User: The target is CopC, a copper homeostasis periplasmic binding protein from Rhodoblastus.

Target sequence: MQEKLRRRTLVSVLSFCAMVESASAHAHLQSANPAPDSIVATAPQEVWIAFSEAVEPSMSAIEIVGVQGPVAATGKAYVDQAAPAALIVKLAQPLPAGAYETRWRCVGKDSHAMRGSYHFEVRP

Starting minibinder: VSEIEYVRSDDIVLYFYLDENGDLVIADDEDLEDFGMSPIRYPRSDPEYEPVLSRLRAMAAANAQ

Computed backbone of the complex, before any changes:
């Protein structure tokens, strides 16, 4: 009886503490499409980045830069309300074959701002 | 053109100001020679103009402490 209570109590406490420690004060890139350092066969018509927390899209941005300079977008970056941590930008035209850099700025709902960049390639 | 205001957060600085047409301009600064990203613009007619400007000013006030 004593061993069962002790084991269950310890597990509960450890699980709670671990969950608290996983919280982040800053948005971090968790995944993206096209993914960082990837080679994609299909010309993308949009780029999205999933962050570790909900994003304030009005001050956040994604810009794609190719060999000939910045790639045109159809509008500002936005979030889908069903996935508020995913920042999306739609491209004016499908990306031609070549190397690209994604530059991003994320302002989280906590008002903290982060920026970064990564590369990908389109090779049909 | 209004006075340039700014928000400093972690390792980036956001600048914002009203241009000659009264449009809100938001730019990122990456060491002055930064070509990182194009400015975000909100014309006065954009329904997001006032909420975004208000949010930026509140954030800048918190910095200016």
């Amino acid at each position: 009886m004593q061993e069962k209570l002790r084991r269950r109590t310890l597990v509960s406490v450890l699980s709670f503490c671990a969950m608290v420690e996983s919280a982040s004060a800053h948005a971090h890139l968790q995944s993206a499409n096209p993914a960082p350092d990837s080679i994609v066969a299909t010309a993308p018509q949009e780029v999205w980045i999933a962050f570790s927390e909900a994003v304030e899209p009005s001050m956040s941005a994604i810009e794609i830069v190719g060999v000939q300079g910045p790639v045109a977008a159809t509008g500002k970056a936005y979030v889908d309300q069903a996935a508020p941590a995913a920042l999306i930008v739609k491209l004016a035209q499908p990306l031609p074959a070549g190397a690209y850099e994604t530059r991003w700025r994320c302002v989280g709902k906590d008002s903290h701002a982060m920026r970064g960049s990564y590369h990908f390639e389109v090779r049909p | 053109v209004s006075e340039i205001e700014y928000v400093r957060s972690d390792d980036i600085v956001l600048y914002f100001y009203l241009d000659e047409n009264g449009d809100l301009v938001i730019a990122d600064d990456e060491d002055l020679e930064d070509f990182g990203m194009s400015p975000i613009r909100y014309p006065r007619s954009d329904p997001e103009y006032e909420p975004v400007l208000s949010r930026l000013r509140a954030m800048a006030a918190a910095n200016a402490q």

All structures and binding effects here come from computation, not measurement.

Does the binder attach better after Ser9→Tyr, in its first strand?

Expert: Yes, it is predicted to attach better. Serine hydrogen-bonds to the backbone of target Ala113. Tyrosine gives up that bond but lies against target Val107, Ser111 and Ala113, and the broader packing probably outweighs the loss. This variant becomes the parent.

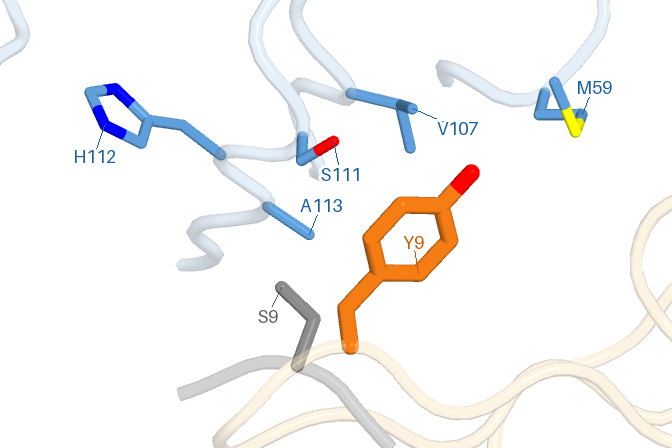
Ser9→Tyr near target Val107, Ser111 and Ala113, with the old side chain gray, the new one orange and target residues blue. Only one of the repeated predictions is pictured each time, with dashes for its possible hydrogen bonds; the discussion ignores those that don't recur across predictions.

User: Is Asp29→Tyr, in the first helix, an affinity-maturing swap?

Expert: No, it erodes predicted affinity. Aspartate forms a salt bridge with target Arg115, whereas neutral tyrosine finds no lasting partner. Binder Asp31 also loses its bridge to target Arg105. The parent stays.

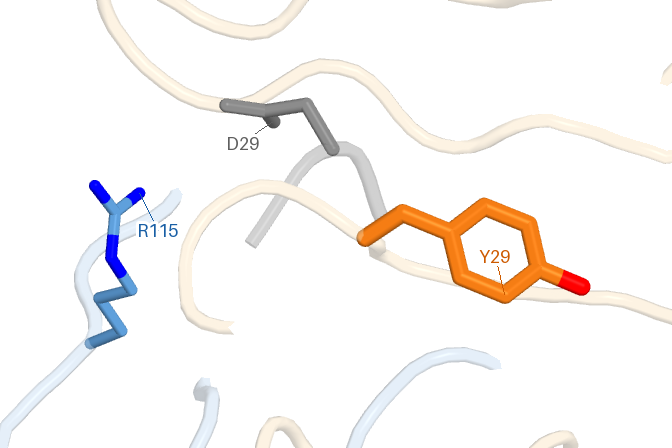
Asp29→Tyr beside target Arg115.

User: What is the expected affinity change for Ile40→Arg, in the fourth strand?

Expert: A large decrease is expected. Isoleucine rests against target Met59 and Lys76. Arginine may be repelled by that lysine, but the variant cannot be placed reliably, so its contacts are unknown.

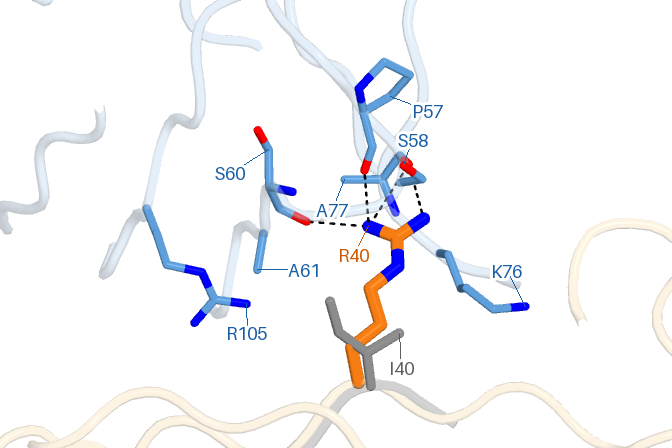
Ile40→Arg with target Ser58, Ala61 and Lys76.

User: Is complex formation favoured by Ile12→Met, in the second strand, with Phe35→Glu, in a loop?

Expert: It is favoured in the predictions. Methionine keeps isoleucine's contacts with target Ala113, Met114 and Arg115, and its longer, flexible chain also reaches Arg105. Glu35 only grazes target Arg103, to which Phe35 made a backbone hydrogen bond. Neither swap can be credited separately, and both enter the parent.

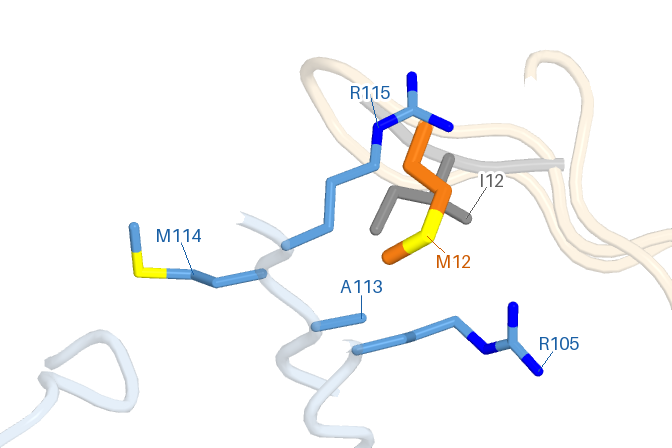
Ile12→Met among target Arg105, Ala113, Met114 and Arg115.

User: What's the binding outcome of the loop swap Met37→Leu with Val52→Thr, in the second helix?

Expert: A predicted reduction. Leucine keeps methionine's contacts with target Ala61, Glu63, Arg103, Trp104 and Arg105 but misses Ile62. Threonine touches target Ser58, as valine does, and adds a hydrogen bond to it, yet the pair is not kept.

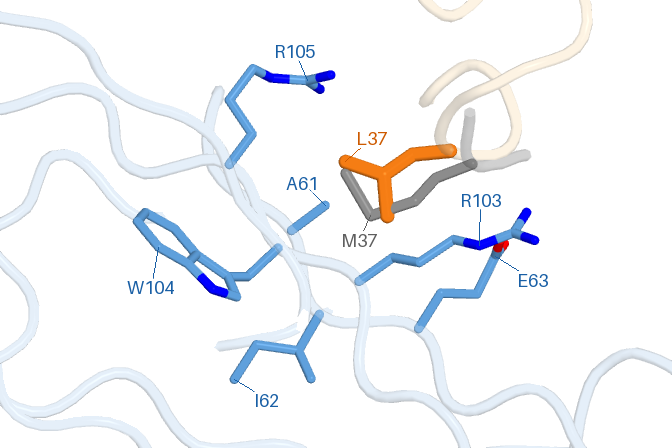
Met37→Leu against target Ala61, Ile62, Glu63 and Trp104.

User: Does the binder attach better with Met37→Leu and the second-helix swap Ala60→Val?

Expert: No, it is modelled to attach less well. Leucine again misses target Ile62, and neither alanine nor valine at binder position 60 engages the target consistently.

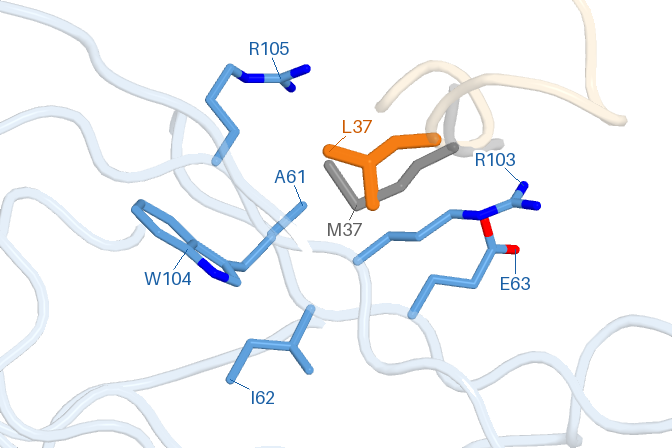
Met37→Leu with target Ile62, Arg103, Trp104 and Arg105.

User: Would Met37→Leu alone mature affinity?

Expert: No, computed affinity erodes. The only contact lost is with target Ile62, suggesting that branched leucine lacks methionine's reach in this parent. The swap could therefore account for both preceding declines.

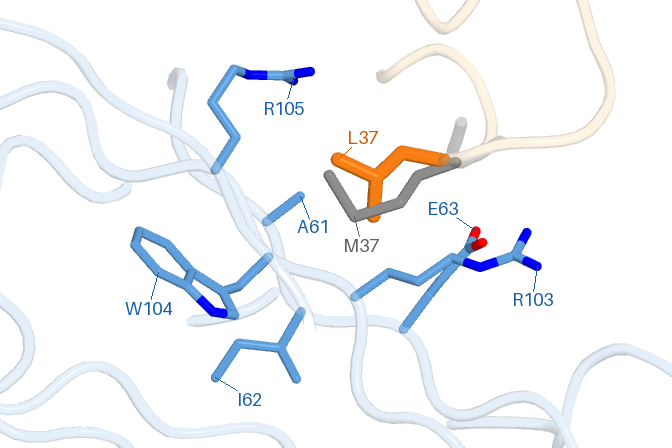
Met37→Leu facing target Ala61, Ile62 and Arg103.

User: How should affinity change with Leu14→Ile and Tyr42→Gln, in the second and fourth strands?

Expert: A decrease is predicted. Binder position 14 shifts from target Arg105 to target Met59. Gln42 still meets target Lys76 but loses tyrosine's packing against target Ser58 and the hydrogen bond to its backbone. Binder Ile40 and Arg55 also leave target Met59. Either swap could be responsible.

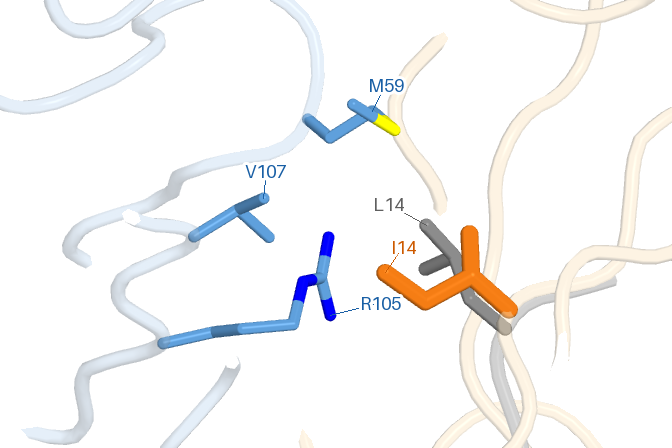
Leu14→Ile near target Met59, Arg105 and Val107.

User: Do Asp29→Glu and Asp31→Gln, both in the first helix, favour or disfavour the complex?

Expert: They strongly disfavour it in the predictions. Glu29 preserves the salt bridge to target Arg115, but uncharged Gln31 loses the one to target Arg105. The backbone of binder Asp11 also lets go of Arg115. The missing charge is a plausible cause, though it is not isolated.

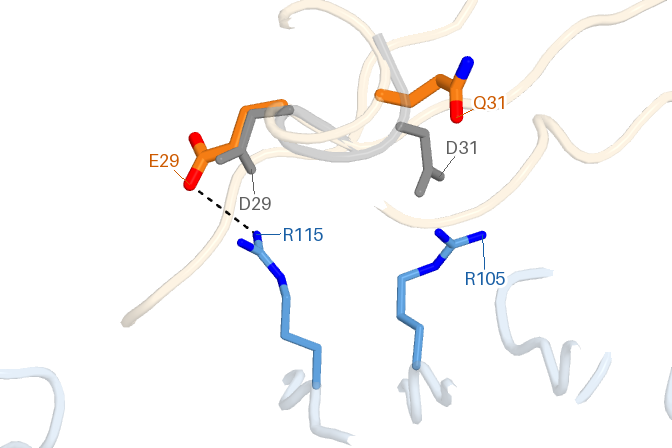
Asp29→Glu and Asp31→Gln with target Arg105 and Arg115.

User: What happens to binding with the reversion Tyr9→Ser plus Met37→Pro?

Expert: A large computed reduction. Serine regains its bond to the backbone of target Ala113 but gives up packing with target Ser111 and His112. Proline loses target Ile62, Glu63 and Arg105, and neighbouring binder Gly36 loses its backbone hydrogen bond to target Arg103. Proline's rigid ring may distort the loop.

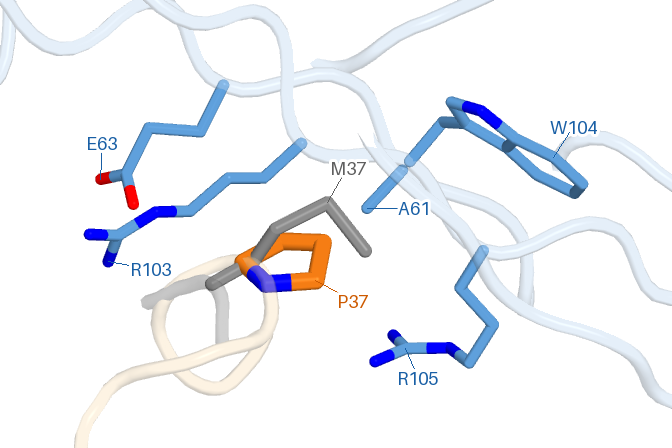
Met37→Pro near target Ala61, Arg103 and Trp104, with the old binder laid onto the new pose.

User: Is attachment better after Ile40→Asp with Leu56→Trp, in the second helix?

Expert: No, predicted attachment is far weaker. Aspartate forms a salt bridge with target Lys76 but abandons target Met59, which binder position 56 touches before and after. A charge pair may be a poor substitute for nonpolar packing here, although tryptophan's bulk could also hurt.

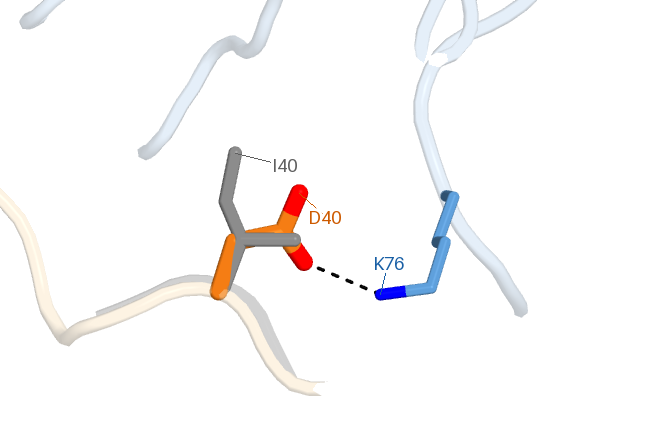
Ile40→Asp beside target Lys76, with the old binder laid onto the new pose.

User: Would Glu33→Arg, in the first helix, with Met37→Leu count as affinity-maturing?

Expert: Yes, the pair matures predicted affinity, and this variant becomes the parent. Leu37 touches target Glu63, Arg103, Trp104 and Arg105, losing Ala61 and Ile62, while binder Asp28 gains packing against target Arg115. Since leucine alone does worse on the same parent, Arg33 appears to make the difference. Neither glutamate nor arginine there holds a target contact, so the reason is unclear.

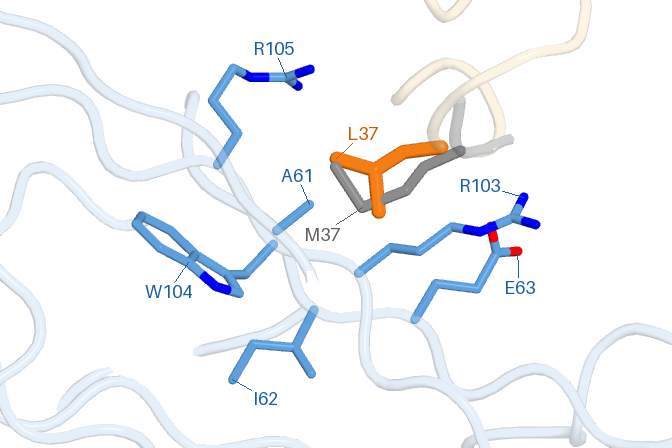
Met37→Leu amid target Glu63, Arg103, Trp104 and Arg105.

User: What affinity change is expected from Ile40→Gln with Tyr42→Asp?

Expert: A steep predicted decrease. In the parent, these residues together cover target Ser58, Met59 and Lys76. Polar replacements probably remove that packing, but the variant's modelled placement is too uncertain to tell.

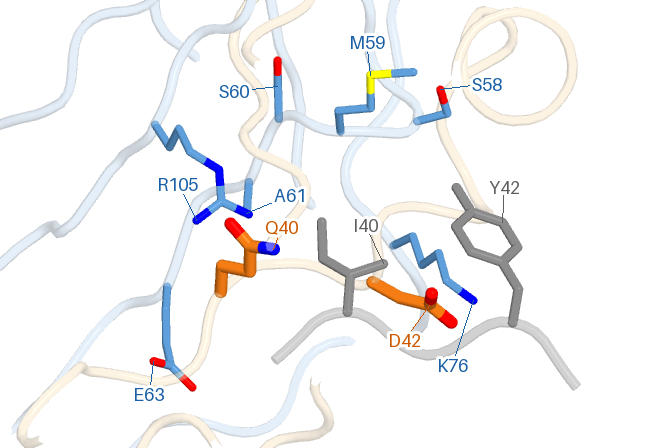
Ile40→Gln and Tyr42→Asp near target Ser58, Met59 and Lys76, with the variant laid onto the parent's pose.

User: Is the complex favoured by Glu30→Leu, in the first helix, with Arg41→Tyr, in the fourth strand?

Expert: It is computed to be strongly disfavoured. Leucine loses glutamate's packing and salt bridge with target Arg115, and binder Asp29 loses its bridge too. Binder position 41 keeps its backbone hydrogen bond to target Lys76, so disruption around Arg115 seems the likelier explanation, without clearing Tyr41.

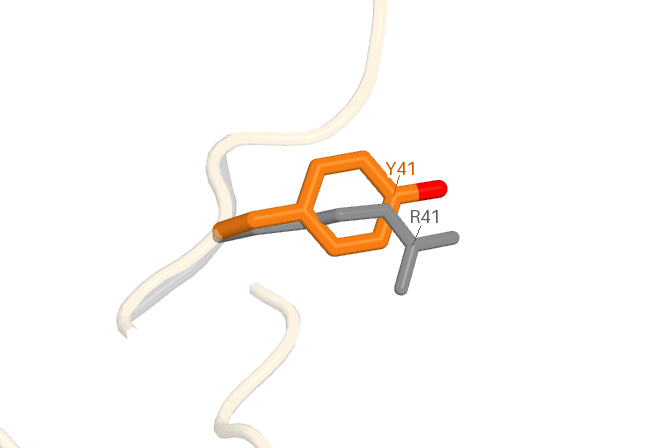
Arg41→Tyr, with no target residue close enough to draw.

User: What's the binding outcome of Asp10→Pro, in a loop?

Expert: No meaningful shift is predicted. Aspartate only brushes target His26 and proline has no stable contact, so there seems little to lose or gain. The parent keeps Asp10.

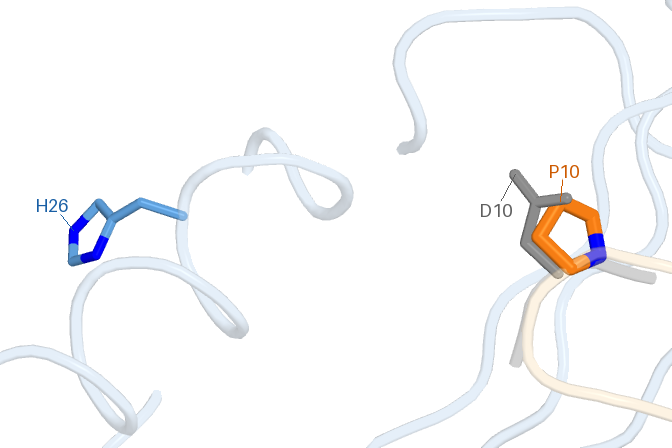
Asp10→Pro near target His26.

User: Does the binder attach better after Glu30→Phe with Tyr42→Leu?

Expert: No, it is predicted to attach far less well. Phenylalanine still lies against target Arg115 but cannot form a salt bridge, and binder Asp29 again loses its own. Leu42 leaves target Ser58 and scarcely reaches target Lys76. Both swaps may contribute.

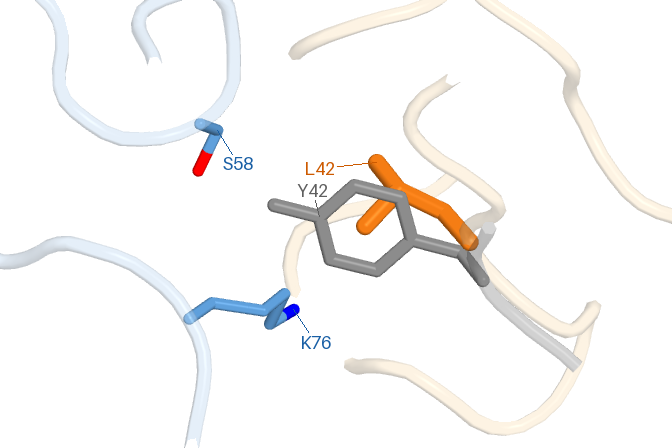
Tyr42→Leu with target Ser58 and Lys76.

User: Is Ile40→Ala with Met59→Phe, in the binder's second helix, affinity-maturing?

Expert: No, modelled affinity erodes. Small alanine loses target Met59 and hardly reaches target Lys76, while binder Phe59 retains its predecessor's contact with target Met59. Binder Tyr42 and Arg55 lose packing too, consistent with an underfilled patch, though the swaps are not separated.

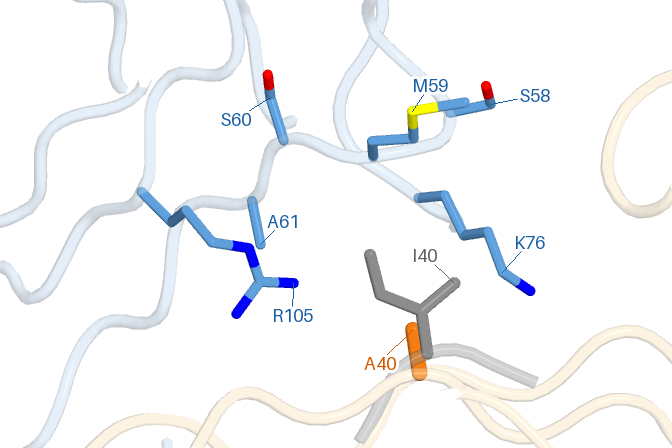
Ile40→Ala near target Ser58, Met59 and Lys76.

User: Which design comes out best, and what does this target want from a binder?

Expert: The best carries Ser9→Tyr, Ile12→Met, Glu33→Arg, Phe35→Glu and Met37→Leu. It is predicted to bind far better than the start, with a confidently modelled interface.

Final sequence: VSEIEYVRYDDMVLYFYLDENGDLVIADDEDLRDEGLSPIRYPRSDPEYEPVLSRLRAMAAANAQ

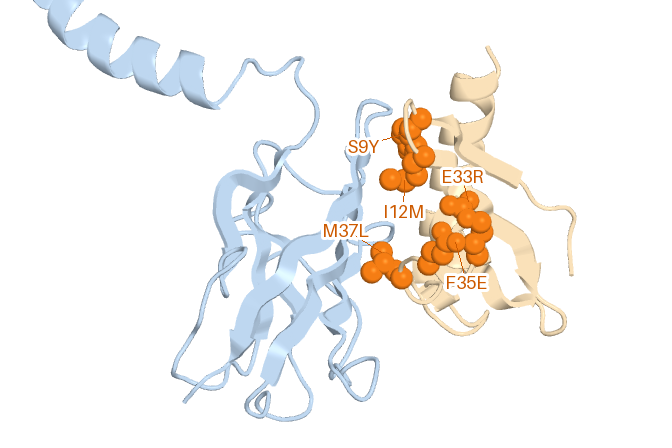
The final complex, with the target pale blue, the binder pale orange and side chains that differ from the start as orange spheres.

The predictions favour acidic side chains at binder positions 28 to 31, facing target Arg105 and Arg115. They also favour substantial packing groups: binder Tyr9 against target Ser111 to Ala113, binder Met12 reaching both arginines, binder Ile40 against target Met59 and Lys76, and binder Tyr42 both covering and hydrogen-bonding target Ser58. Backbone hydrogen bonds from binder Gly36, Ser38 and Arg41 hold target Arg103, Glu63 and Lys76, respectively. Binder position 37 suits a hydrophobic side chain, with leucine coming out ahead only alongside Arg33.

The predictions argue against neutralising binder positions 29 to 31, putting charged, polar or tiny residues at 40, removing the ring at 42, or placing proline at 37. Much of that evidence comes from paired swaps, so it is firmest for keeping Asp29 and Ile40.